# Fitting a minibinder to a Pseudomonas DUF3392 protein

How does a small protein recognize helices on which oily side chains mingle with hydroxyl groups, amides and scattered charges? Burying nonpolar surface is favorable, but the shapes must match, and polar groups taken out of water need new partners. That is the problem posed by this site on a DUF3392 domain-containing protein from Pseudomonas.

Target: MDYLLSLIAEASRWCRGHLAEIALALISTLLVMFGTEINNWMKQRLGNLPTFVRVPVLASASVSLYGAATTHLTPWVVKGLGQFNNYSLAPALLVGACLLGVLAERR

Starting 65-residue minibinder: KKEEKKKKKIIIIIRAFLSAFLLALEAEELKKRGYNPEEVEKILQFTVAVEAHSAAFDLQLIDDD

Structures and outcomes alike come from comparing computer-predicted complexes, not from measurement. Each mutant is made from the best design so far and judged against it. Changes always refer to the binder, which initially has no reliable placement on the target.

## 1. I10→F

An isoleucine in binder helix 1, with no assignable contacts, becomes aromatic. In the I10→F mutant, the predicted hold on the target is about the same. Placement stays uncertain, so the ring has no identifiable partner, and the change is not kept.

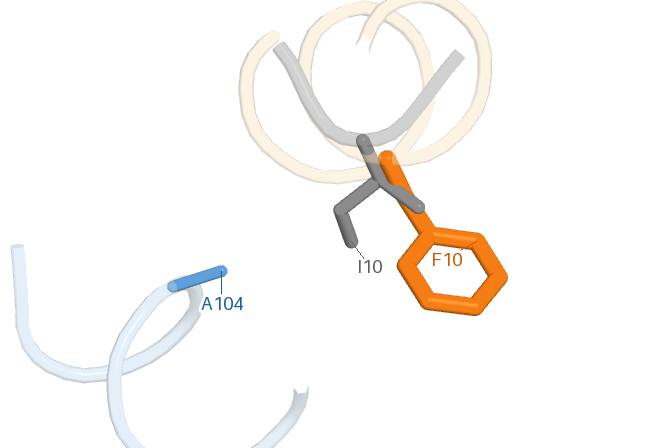
I10→F beside target A104, with the old side chain gray, the new one orange and the target residue blue. Each close-up shows one of several predicted models, with close polar atoms joined by dashes; a bond that most other predictions lack is treated as absent in the text.

## 2. A24→Y

A small helix 1 alanine, its partners unknown, becomes a bulky tyrosine. If the binder takes on A24→Y, its engagement is expected to be impaired. Neither complex is reliable enough to show why. Alanine stays.

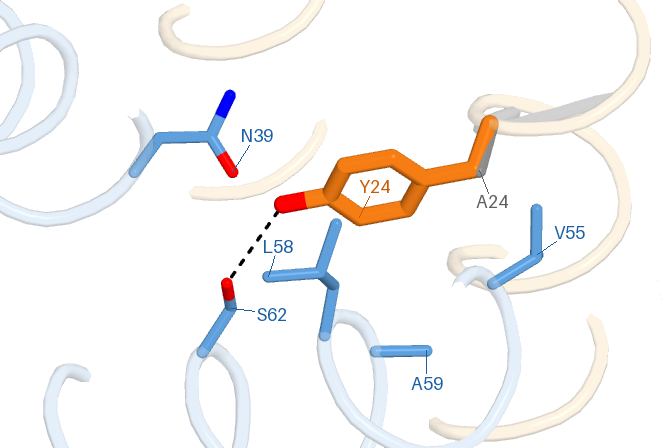
A24→Y, with the old binder overlaid on the new pose, near target N39, V55, L58, A59 and S62.

## 3. F57→Y

This change adds a hydroxyl to a helix 2 ring with no established contacts. Following F57→Y, the binder is predicted to bind about as tightly as before. It still finds no definite position, and the starting design stands.

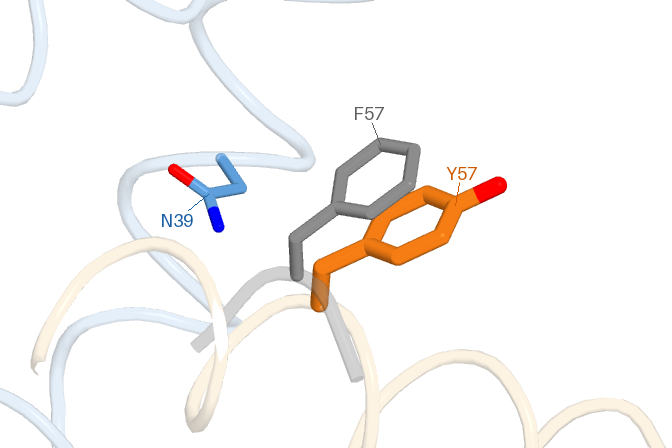
F57→Y beside target N39.

## 4. F17→Y

The same hydroxyl is added in helix 1, where the old ring's partners are equally uncertain. In the F17→Y mutant, the computed hold is weaker. Without a trustworthy complex, contacts cannot explain the loss. Phenylalanine is retained.

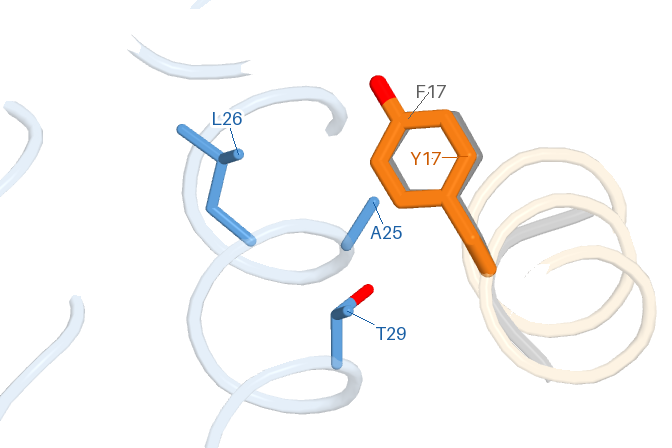
F17→Y near target A25, L26 and T29.

## 5. I13→Y/Q45→H

Each binder helix receives a ring, replacing residues whose contacts are undefined. With I13→Y/Q45→H, engagement is predicted to be enhanced.

A defined complex now emerges. Binder Y13 lies against target V32, M33 and A104, while binder H45 touches target T70 and hydrogen-bonds to it. A broad nonpolar contact and a directional polar one may together fix the orientation, though neither change can be credited alone. Both are carried forward.

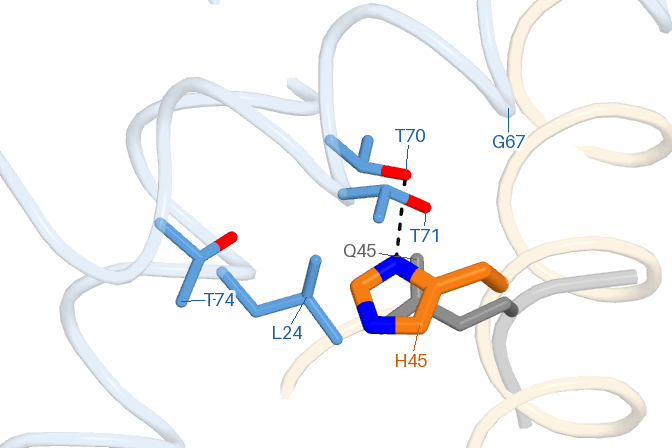
Q45→H among target L24, G67, T70, T71 and T74.

## 6. H45→N/Q60→H

In binder helix 2, H45 hydrogen-bonds to target T70, and Q60 to target N40. Following H45→N/Q60→H, the binder is expected to bind less tightly. The hydrogen bonds move to target T71 and K43, respectively, and the packing against T70 disappears. That lost packing may matter, but the two changes cannot be separated here. Both are dropped.

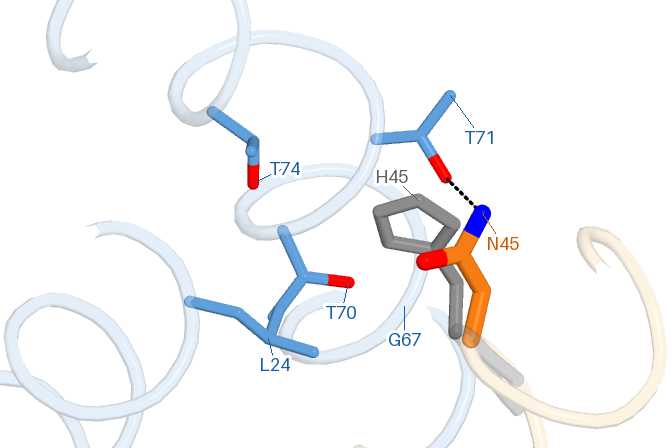
H45→N among target L24, G67, T70, T71 and T74.

## 7. F21→N

Binder F21, in helix 1, nestles against target W14, E21 and I22. In the F21→N mutant, the modelled hold is far weaker. The binder loses its defined placement, plausibly because a short polar amide cannot cover the tryptophan and isoleucine as a phenyl ring does. F21 stays.

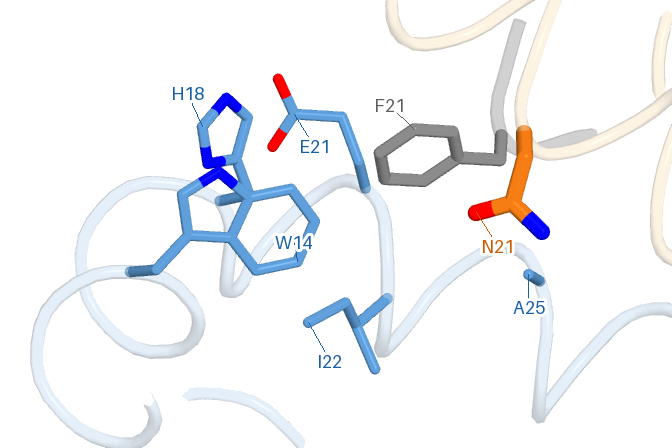
F21→N near target W14, H18, E21, I22 and A25.

## 8. A24→V

Binder A24, one turn further along, now rests against target E21. If valine takes its place, predicted engagement is severely impaired. The complex again becomes uncertain. Valine's branch may not fit, and it favors helices less than alanine does. Limited room would also agree with the earlier tyrosine result, although that design had no reliable placement. Alanine is kept.

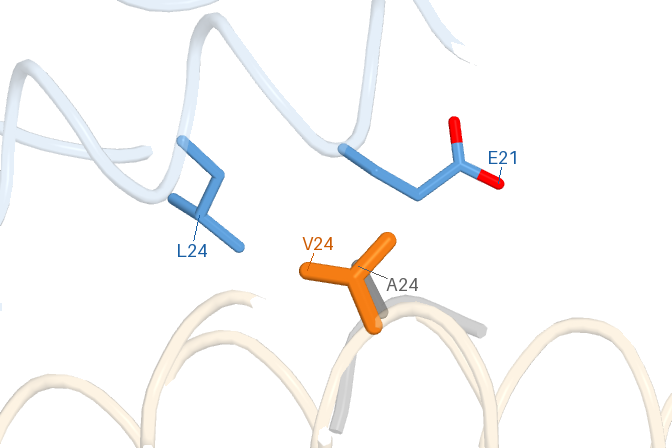
A24→V beside target E21 and L24.

## 9. E28→S

Binder E28, in helix 1, holds its negative charge near that of target E21. Following E28→S, the binder is computed to bind about as tightly as the best design so far. Serine only grazes target E21. Removing the charge brings no clear gain, suggesting that the repulsion costs little, and the change is not adopted.

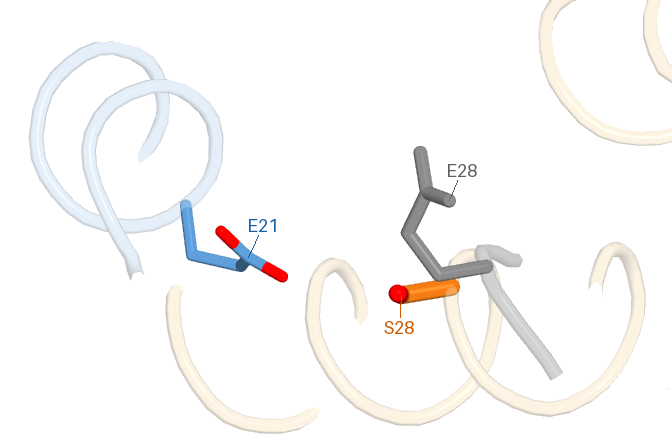
E28→S beside target E21.

## 10. A52→L

Binder A52, in helix 2, touches target Y66. In the A52→L mutant, the predicted hold is much stronger.

Leucine keeps that contact and reaches target S28, L31 and V32, probably filling a largely nonpolar space that a methyl group leaves open. Elsewhere, binder K6 gains a hydrogen bond to the backbone of target E105, binder A20 meets target L24, and binder H53 meets target V63. Both helices seem to settle more closely. This becomes the best design so far.

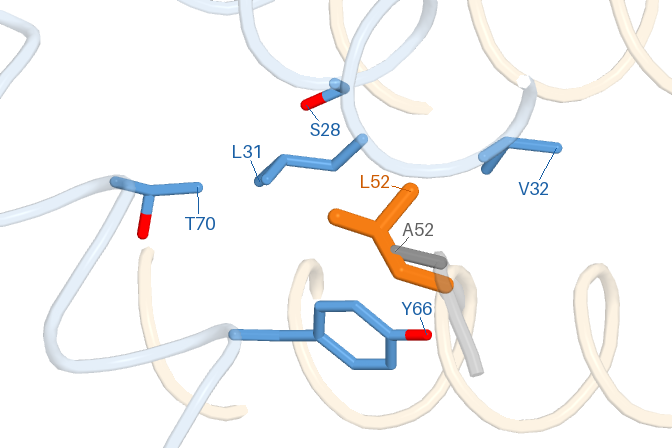
A52→L among target S28, L31, V32, Y66 and T70.

## 11. A20→F

Binder A20, in helix 1, sits against target L24 and A25. If the binder takes on A20→F, its engagement is expected to suffer greatly.

The ring contacts target A25, S28 and V32, while binder E28 gains packing with target E21 and binder Q60 a hydrogen bond to target N40. However, binder K6 loses its backbone bond to target E105, and binder A16 and H45 leave target V32 and T71, respectively. The added bulk probably shifts the whole binder. Alanine remains.

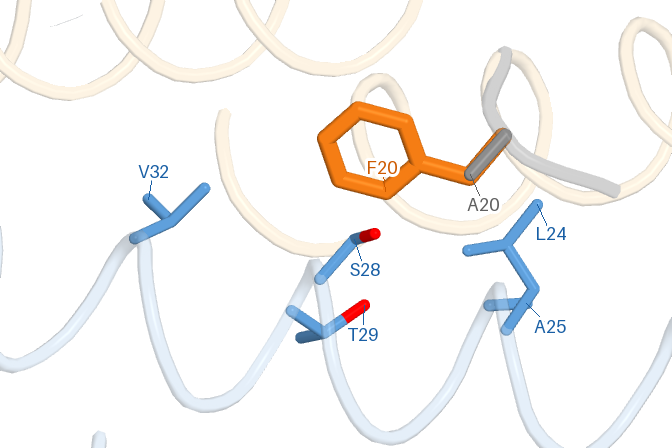
A20→F among target L24, A25, S28, T29 and V32.

## 12. F17→Y/Q60→S

Binder F17 now covers target A25 and L26, while binder Q60 just brushes target T36, N39, N40 and K43. Following F17→Y/Q60→S, predicted binding is less tight.

Tyrosine keeps the ring's partners, but serine makes no lasting contact. Binder K6 gains a salt bridge with target E105, and binder D63 loses its hydrogen bond to target T36. A hydroxyl in nonpolar surroundings, the shorter serine, or both could be responsible. Neither change is kept.

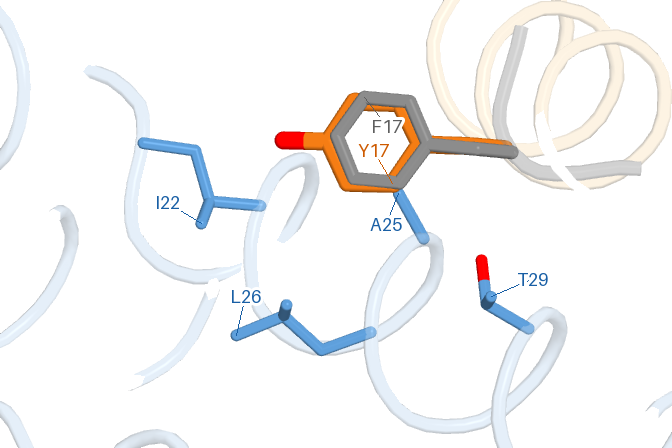
F17→Y near target I22, A25, L26 and T29.

## 13. A49→F

Binder A49, in helix 2, lies against target V63 and Y66. In the A49→F mutant, the computed hold is far weaker. No dependable complex remains, suggesting that the helices approach too closely here to admit a ring. The change is discarded.

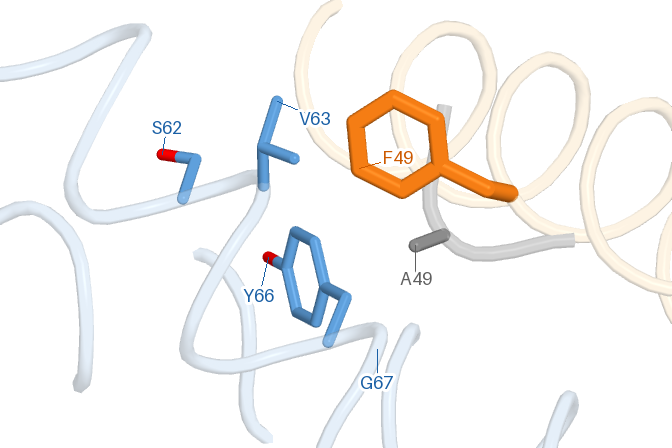
A49→F near target S62, V63, Y66 and G67.

## 14. Q60→S

Binder Q60, which skims target T36, N39, N40 and K43, now changes alone. With Q60→S, engagement is predicted to be impaired. Serine again finds no stable partner, so this change could account for the decline in mutant 12. Glutamine's long, flexible amide may suit this polar patch despite its light contact, and it is retained.

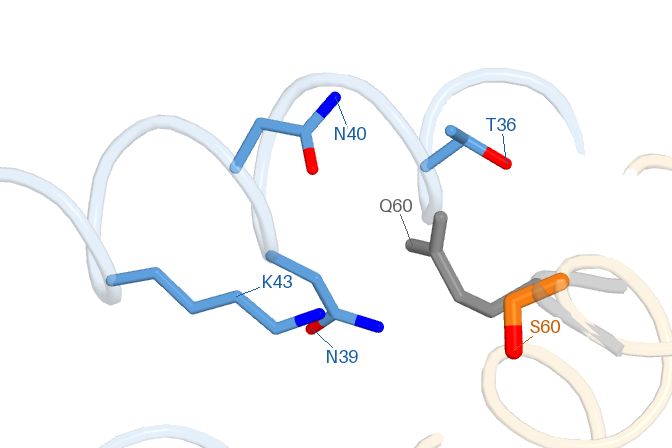
Q60→S near target T36, N39, N40 and K43.

## 15. K6→A

Binder K6, early in helix 1, lies along target E105 and hydrogen-bonds to its backbone. Following K6→A, the binder is expected to bind much less tightly. Alanine has no persistent contact, and the bond from binder D63 to target T36 also disappears. Lysine's reach and hydrogen-bond donor probably secure this edge of the interface. K6 stays.

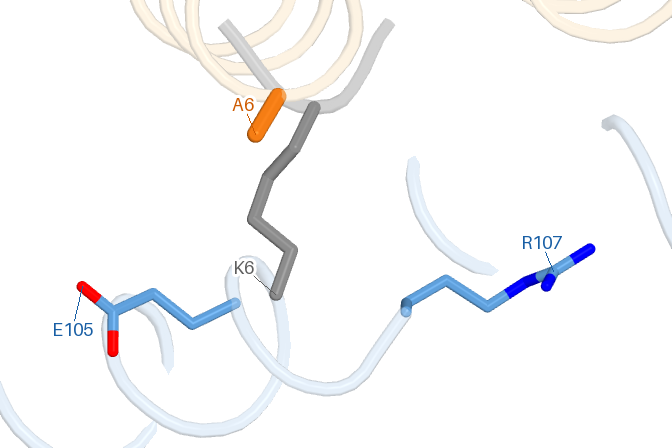
K6→A beside target E105 and R107.

## 16. K1→S

Binder K1, in the loop at the amino terminus, makes no consistent contact with the target. In the K1→S mutant, the predicted hold is much stronger. Serine has no consistent partner either, so contacts do not explain the gain. It might cap the start of helix 1 or ease repulsion among nearby lysines, but both ideas are conjecture. The change is kept.

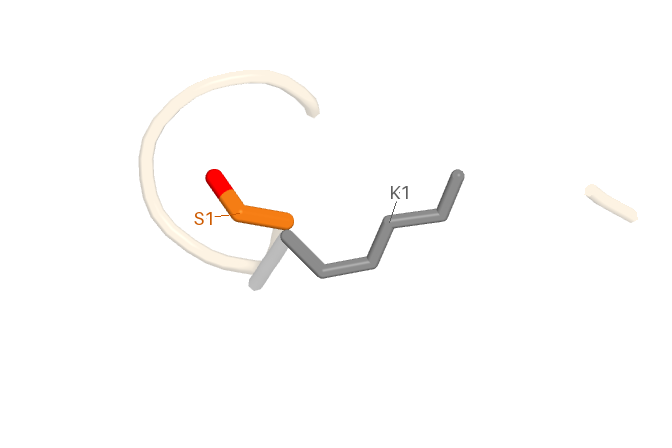
K1→S, with no target residue close enough to draw.

## The resulting design

The best design overall carries K1→S/I13→Y/Q45→H/A52→L. It forms a confidently modelled interface and is predicted to bind far better than the start.

Final sequence: SKEEKKKKKIIIYIRAFLSAFLLALEAEELKKRGYNPEEVEKILHFTVAVELHSAAFDLQLIDDD

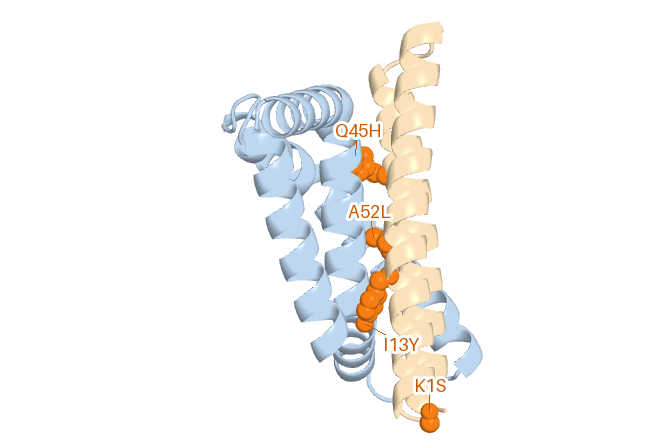
The whole final complex, with the target pale blue, the binder pale orange and side chains that differ from the start as orange spheres.

## What this target wants from a binder

The predictions favor two helices with a mostly nonpolar face. On binder helix 1, aromatic rings cover broad patches: Y13 on target V32, M33 and A104, F17 on target A25 and L26, and F21 on target W14, E21 and I22. On helix 2, position 52 favors leucine, which spans target S28, L31, V32 and Y66.

Polar side chains with reach complete the modelled interface. Binder K6 bonds to the backbone of target E105, and binder Q60 approaches the patch around target N40. Binder H45 and H53 hydrogen-bond to target T70 and S62, respectively, although their individual contributions, like that of Y13, are untested. Away from the interface, serine is favored over lysine at binder position 1.

The predictions argue against enlarging the binder's alanines at 20, 24 and 49, making F17 or F21 more polar, or shortening K6 or Q60. Extra bulk is favored where the target appears to leave room, as at binder position 52, and small side chains where the helices already meet closely.